Student: The target is a Rap1a immunity protein domain-containing protein from Sphingomonas: MGAVVLTGGALLDDCRAKGSRRERCEAYVHGVIDATTTLAQSAGGNLLCIPTSATMDQIVGSVAGFIASAPAERHMTASSLSIYALQRAYPCPE

The starting nanobody, numbered sequentially along its chain, is: QVQLVESGGGLVQVGGSLRLSCVVSGSTSNILFFGWYRQAPGKRREMVADILTGELTFYAGSVKGRFTISRDNAKKTSYLQMNNVKPEDTGVYYCRLVAVASYWGQGTQVTVSS

A model of the two together, with the target as the first chain:
């Protein structure tokens, strides 16, 4: 039994689609945010600082835009690319 | 416990070069990316460069073409090569590691003199 790992390219395809595939993209990105927030807090820190005013469209836009701009890296895990994109878009204050 | 140690800072003349190093020690095997940030007196800490892979790099506009970030995964080390330095490059340079969380070094001072 092998692990299923979503690639950045596959996530980008979902994020560009409509309907249930777009909803899958949104749920994936939300899950990454929740998981990384939980893990960072357990390590005594924060990784992402997303303002309460940010919409899911804006958040997904940051992730999809980054992956689109990095075609050579689309084979990487969607989670790593999402984390990096979100870190660029929503850094925590110093 | 993860520790980041920057080195290579110091005094450098305008137009000169300097190479900063950041060595990661402690129990971490999965580094997503390294970053270098800097903070001048009275200013906010700002991103200078990030590296996700050896070819996937990002730079602040003010350093693009002059600075180069690199990483050596075997040594768990990131480098920031600073060329053609300007007075506005003066500040404390911090190494950043992103893995399960974000980790910071203590900083190394770079002072650009005329």
């Amino acid at each position: 039994m092998g692990a299923v790992v979503l690639t950045g390219g596959a996530l980008l395809d979902d994020c560009r689609a409509k309907g249930s595939r777009r909803e899958r993209c949104e749920a994936y990105v939300h899950g990454v945010i929740d998981a990384t927030t939980t893990l960072a807090q357990s390590a005594g820190g924060n990784l992402l600082c997303i303002p309460t005013s940010a919409t899911m469209d804006q958040i997904v836009g940051s992730v999809a835009g980054f992956i689109a701009s990095a075609p050579a890296e689309r084979h990487m895990t969607a989670s790593s690319l999402s984390i990096y994109a979100l870190q660029r878009a929503y850094p925590c204050p110093e | 416990q993860v520790q980041l140690v920057e080195s290579g800072g110091g005094l450098v003349q305008v137009g000169g070069s300097l190479r900063l190093s950041c060595v990661v020690s402690g129990s971490t095997s999965n580094i997503l990316f390294f970053g270098w940030y800097r903070q001048a007196p009275g200013k906010r800490r700002e991103m200078v460069a990030d590296i996700l892979t050896g070819e996937l790099t990002f730079y602040a506009g003010s350093v693009k073409g002059r600075f180069t970030i690199s990483r050596d995964n075997a040594k768990k080390t990131s480098y920031l090569q600073m060329n053609n330095v300007k007075p506005e490059d003066t500040g404390v340079y911090y190494c950043r590691l992103v893995a399960v969380a974000s980790y910071w070094g203590q900083g190394t001072q770079v002072t650009v003199s005329s």

Tutor: All the structures and binding effects here are computed rather than measured, so they may be mistaken.

Student: The first candidate makes the edit L56S in the binder's CDR2. What happens?

Tutor: L56 rests against the target's E73. The edit is predicted to strengthen binding and becomes the running best. Serine keeps that contact and adds a hydrogen bond to E73, while the binder's framework M47 gains contact with target R88. A small hydroxyl group probably suits this acidic neighbour better than a hydrocarbon does.

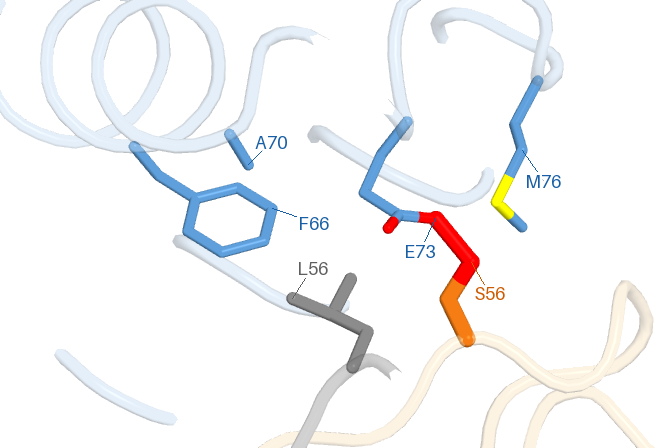
L56S beside target E73 and M76, with the old side chain gray, the new one orange and target residues blue. Only one of the repeated predictions is pictured each time, with dashes for its possible hydrogen bonds; the text follows the consensus of the predictions, so the two can differ.

Student: What about F33W, in CDR1?

Tutor: F33 lies against Y84 and Q87 on a target helix. This candidate scores above the running best, so W33 is carried forward with S56. Tryptophan holds those contacts and also reaches target I83, suggesting that its larger ring system covers more of the helix.

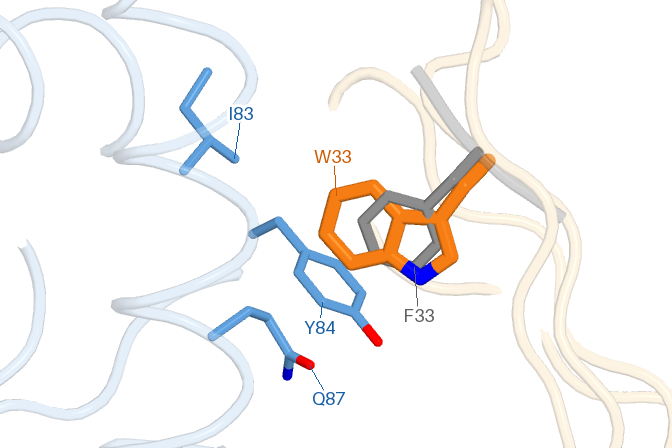
F33W with target I83, Y84 and Q87.

Student: How does F58V fare, in CDR2?

Tutor: The F58 ring sits among target F66, E73 and Y84. Valine is predicted to weaken binding, and F58 stays. Of those partners, V58 retains only Y84. Nearby, binder L52 trades target M76 for F66, binder T53 meets M76, and the S56 backbone hydrogen-bonds to E73. These adjustments apparently cannot replace the ring's packing.

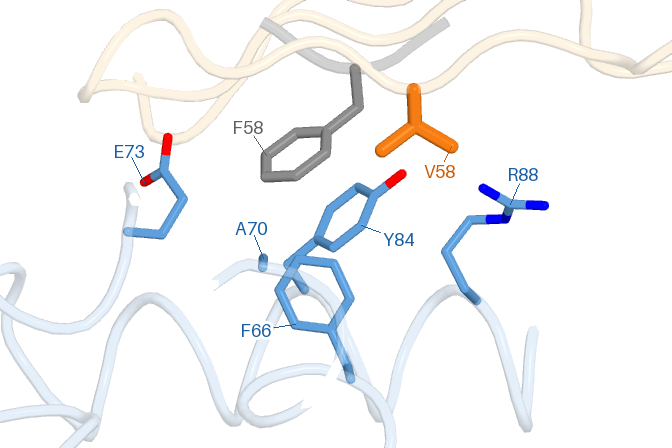
F58V among target F66, E73 and Y84.

Student: Suppose L32F and W33K in CDR1 come together with F58Y.

Tutor: L32 grazes target I83, W33 covers I83, Y84 and Q87, and F58 meets F66, E73 and Y84. The combination scores far below the running best and is dropped. It has no reliable modelled placement, so its contacts cannot be read. Replacing a broad ring with charged lysine is a plausible cost, but these edits cannot be judged separately.

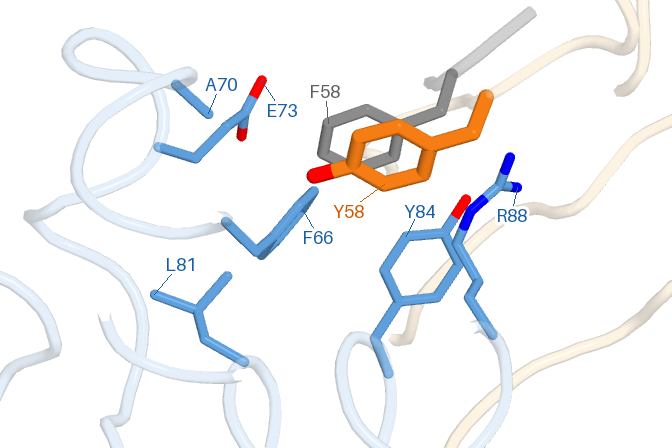
F58Y with target F66, E73, Y84 and R88.

Student: In CDR3, what do R96K, V100F and A101D do together?

Tutor: R96 hydrogen-bonds to target Q87, V100 touches L39 and A43, and A101 brushes L47. Predicted binding weakens, and the running best stands. K96 preserves the bond to Q87, F100 keeps L39 but loses A43, and D101 meets target G45. Extra bulk or a negative charge may fit this largely nonpolar patch poorly, though no edit is isolated.

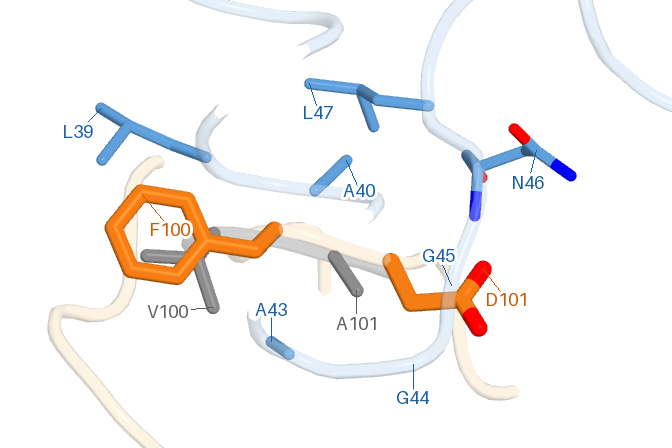
V100F and A101D near target L39, A43, G45 and L47.

Student: And S102G, further along CDR3?

Tutor: S102 makes only glancing contact with target L47. The edit is predicted to weaken binding greatly, so serine remains. Glycine touches L47 just as lightly, and the contacts do not explain the loss. Its greater backbone freedom might loosen the loop, but that is conjecture.

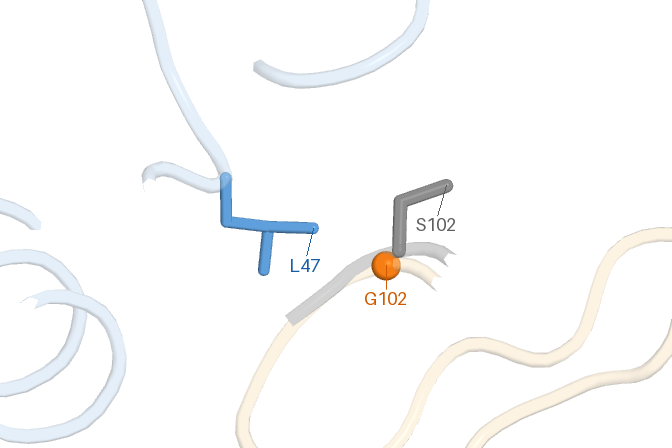
S102G next to target L47.

Student: Another candidate combines S56R, R96L and S102D. How does it compare?

Tutor: On the target, S56 contacts E73, R96 bonds to Q87, and S102 skims L47. This set falls far below the running best and is discarded. R56 stays against E73 and hydrogen-bonds to target H75. D102 bonds to Q87 and pairs backbone to backbone with target N46. However, L96 cannot keep arginine's hydrogen bond, and binder M47, L52 and V98 lose target R88, M76 and L47, respectively. The scattered losses seem to outweigh the new bonds.

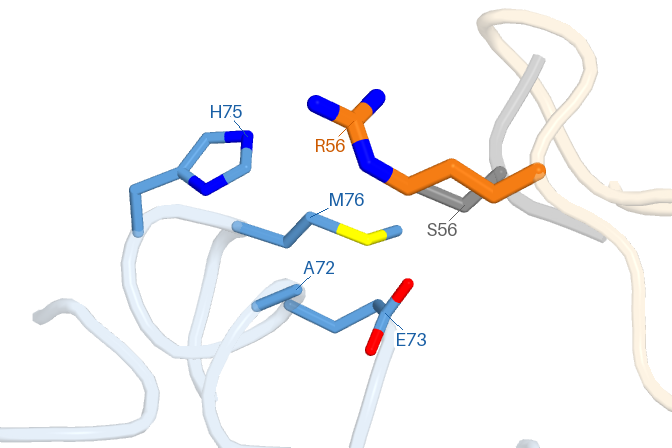
S56R with target E73, H75 and M76.

Student: What does S56I do by itself?

Tutor: Serine sits against target E73. Isoleucine scores below it and is not kept. I56 touches both E73 and target M76, while binder L52 loses M76, so it may simply displace a neighbour. As with the original leucine, a hydrophobic side chain seems less suited than serine to the glutamate.

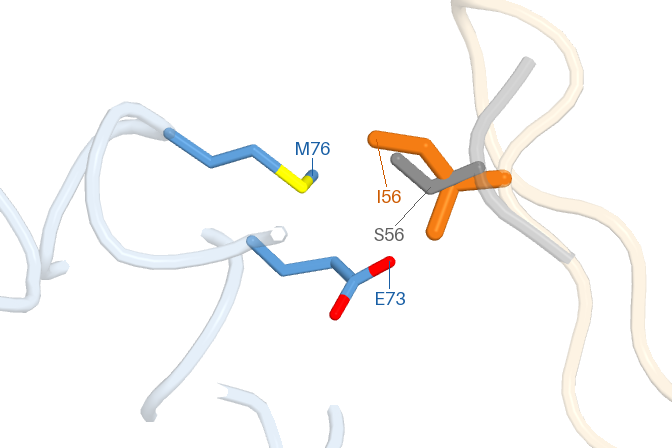
S56I beside target E73 and M76.

Student: What is the prediction for F58L?

Tutor: F58 contacts target F66, E73 and Y84. Binding is expected to weaken with leucine, leaving the running best unchanged. L58 keeps F66, which valine misses, along with Y84, but still loses E73. Hydrophobicity alone appears insufficient here, and the ring's reach and flat shape probably matter.

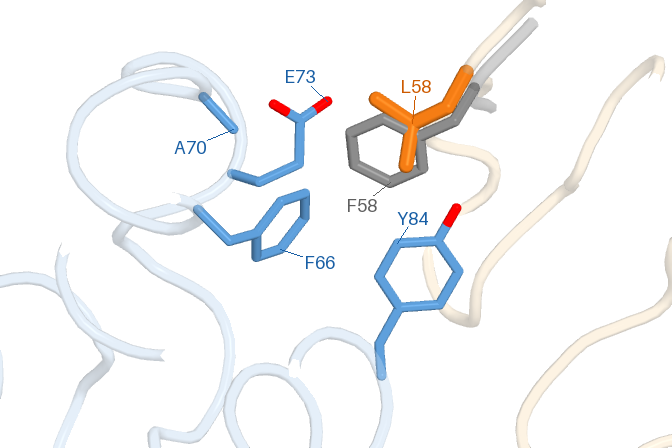
F58L with target F66, A70, E73 and Y84.

Student: And L52M, also in CDR2?

Tutor: L52 nestles against target M76 and Y84. The candidate scores about level with the running best, which keeps its leucine. Methionine preserves those contacts and adds target S80. Both side chains seem to supply similar nonpolar packing, and an added contact need not bring a gain.

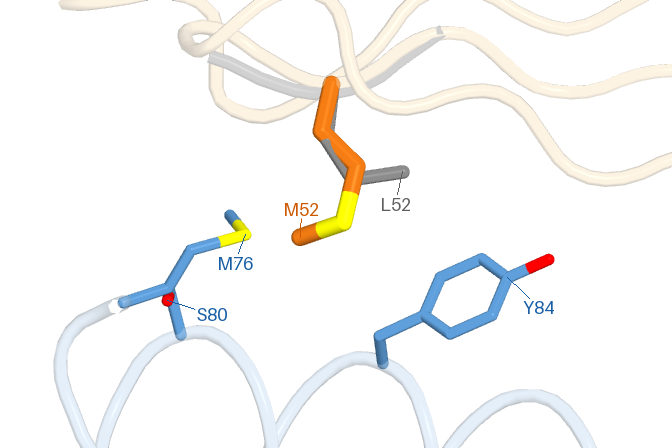
L52M near target M76, S80 and Y84.

Student: How about L32M with the CDR2 edits D50S and T53A?

Tutor: L32 lightly touches target I83, D50 both lies against and hydrogen-bonds to target Y84, and T53 has no consistent partner. Together the edits are predicted to weaken binding sharply, and none is carried forward. No dependable bound arrangement emerges. Losing the aspartate that bonds to tyrosine could matter, but its share cannot be separated from the others.

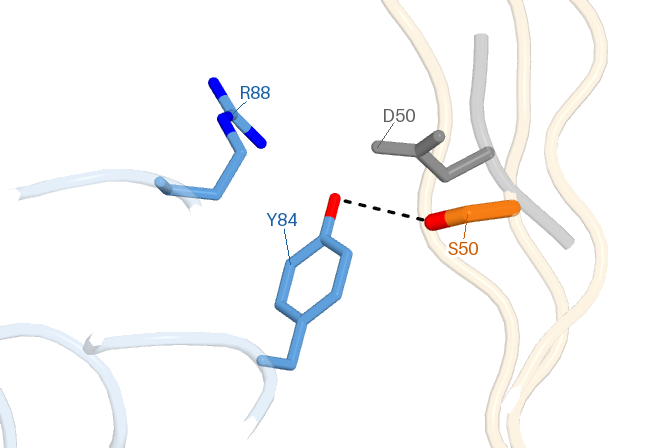
D50S with target Y84 and R88.

Student: What comes of L32V, S56R and F58W?

Tutor: L32 is at the edge of target I83, S56 touches E73, and F58 spans F66, E73 and Y84. The candidate scores far below the running best and is set aside. Its position on the target is uncertain. Enlarging both 56 and 58 might crowd the surface around E73, although there are no trustworthy contacts to confirm this.

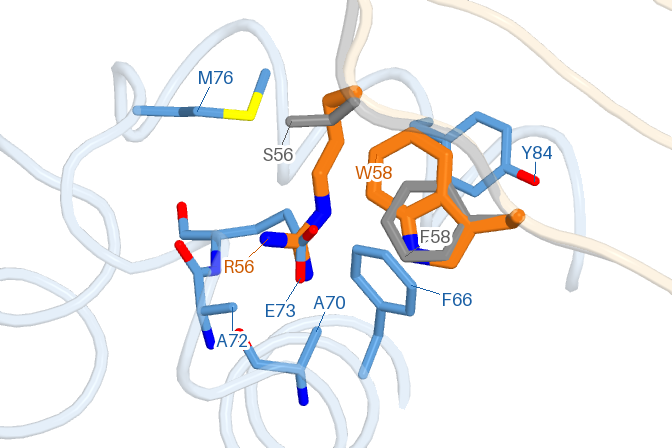
F58W and S56R, laid onto the earlier design's pose, near target F66, E73, M76 and Y84.

Student: Back in CDR3, what does A101I do?

Tutor: A101 only just reaches target L47. Isoleucine is predicted to strengthen binding, and it joins W33 and S56 in the running best. I101 settles against target A40 and G45, where a helix gives way to a loop. Those small residues probably leave room that a larger nonpolar side chain can fill.

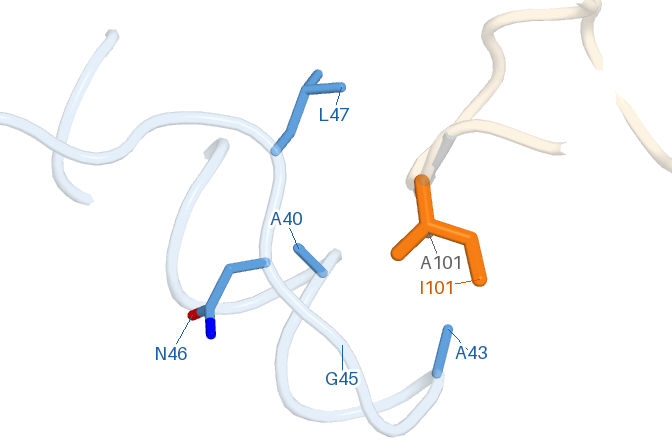
A101I among target A40, A43, G45 and L47.

Student: Take L52K with the CDR3 edits V98T and S102V. What follows?

Tutor: L52 leans on target M76 and Y84, while V98 rests on target L47 and S102 brushes it. Predicted binding is much weaker, so the running best holds. K52 merely grazes target E73, S80, L81 and Y84, T98 loosens on L47, and V102 skims N46, L47 and Q87. Binder R45 gains a salt bridge to target E94, but binder M47 and S56 lose R88 and E73. Putting polar groups into hydrophobic contacts may contribute, as may the edit at 102.

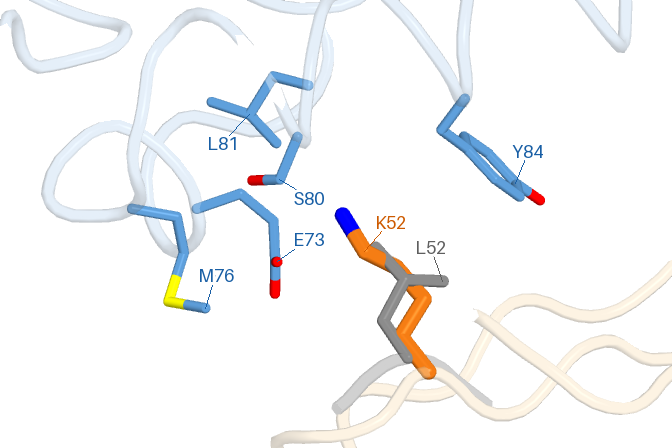
L52K with target E73, M76, S80, L81 and Y84.

Student: How does F58R compare?

Tutor: In the running best, F58 touches target F66, A70, E73 and Y84. Arginine scores far below phenylalanine and is not adopted. It forms a salt bridge with E73 and retains F66 and Y84, but loses A70. The salt bridge may not repay the cost of removing the ring and partly burying a charge.

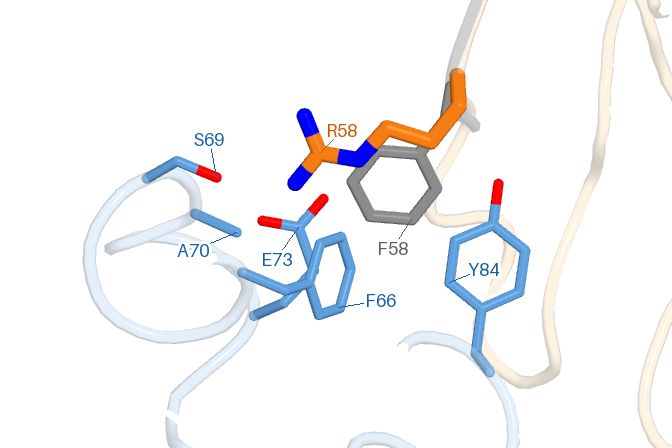
F58R among target F66, A70, E73 and Y84.

Student: What happens with W33G?

Tutor: W33 spreads across target I83, Y84 and Q87. A large loss of binding is predicted, and tryptophan stays. Glycine makes no lasting contact, and the binder shifts. Its L52 gains target F66 and E73, and its G54 backbone bonds to E73, while its M47, F58 and V98 lose R88, E73 and L47, respectively. The ring seems to help position the whole nanobody.

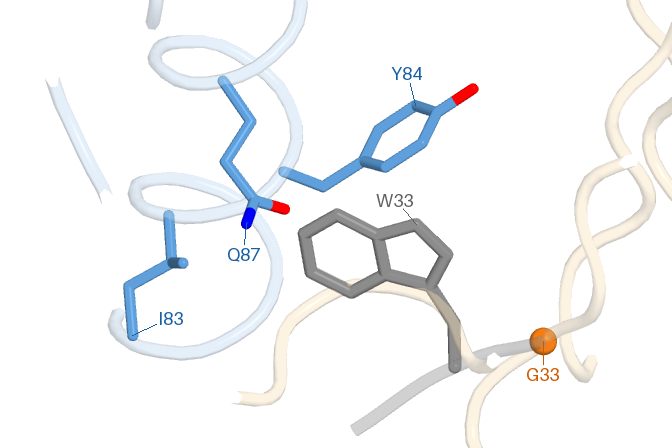
W33G beside target I83, Y84 and Q87.

Student: And W33F, on the same running best?

Tutor: Tryptophan again starts on target I83, Y84 and Q87. The reversal scores below the running best and is dropped. Phenylalanine keeps Y84 and Q87 but gives up I83, although binder R45 gains a salt bridge to target E94. This supports the inference that tryptophan's extra reach is useful.

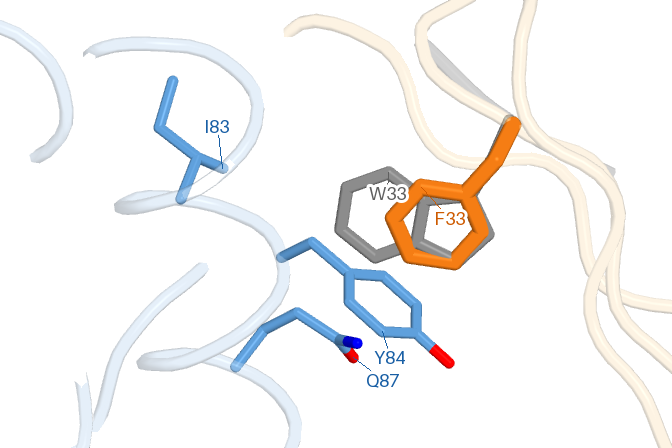
W33F with target I83, Y84 and Q87.

Student: What about L32M, G54T and V100A, one in each CDR?

Tutor: L32 now rests on target I83, G54 has no regular partner, and V100 contacts target L39. The combination is predicted to strengthen binding and becomes the running best. M32 keeps I83, A100 keeps L39, and T54 gains target M76. Threonine's added surface is a possible reason, but the credit belongs to the set.

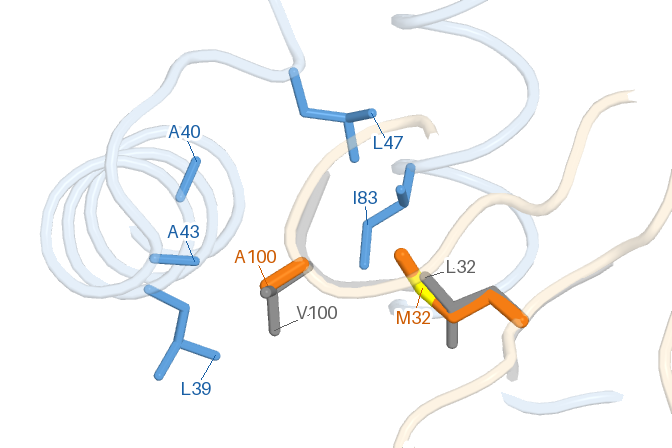
V100A and L32M with target L39, A43 and I83.

Student: Which design is best overall?

Tutor: That candidate, which carries L32M, F33W, G54T, L56S, V100A and A101I. It scores far above the starting nanobody, and its interface is modelled with confidence. Its sequence is: QVQLVESGGGLVQVGGSLRLSCVVSGSTSNIMWFGWYRQAPGKRREMVADILTTESTFYAGSVKGRFTISRDNAKKTSYLQMNNVKPEDTGVYYCRLVAAISYWGQGTQVTVSS

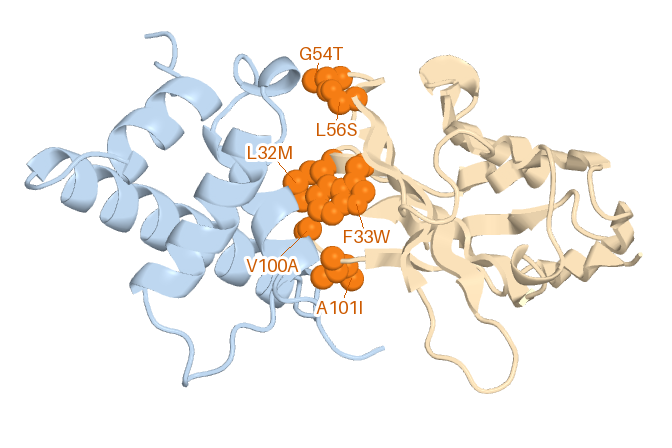
The whole final complex, with the target pale blue, the binder pale orange and side chains that differ from the start as orange spheres.

Student: So what does this target want from a binder?

Tutor: The predictions favor aromatic packing around the target's Y84: tryptophan at binder position 33, extending to I83 and Q87, and phenylalanine at 58, extending to F66 and E73. Beside them, leucine or methionine serves at 52, and a small polar serine at 56 suits target E73. Binder D50 and R96 supply hydrogen bonds to target Y84 and Q87, though neither is edited alone.

In CDR3, they favor nonpolar side chains facing the target's stretch from L39 to L47, most clearly isoleucine at 101, accompanied by V98. Binder M32, T54 and A100 are supported only as a group.

They argue against shrinking the ring at 33, putting aliphatic residues or arginine at 58, using bulky hydrophobic residues at 56, or placing glycine at 102. Several candidates gain a hydrogen bond or salt bridge and still score lower, so the predictions favor adding polar contacts where the existing packing survives.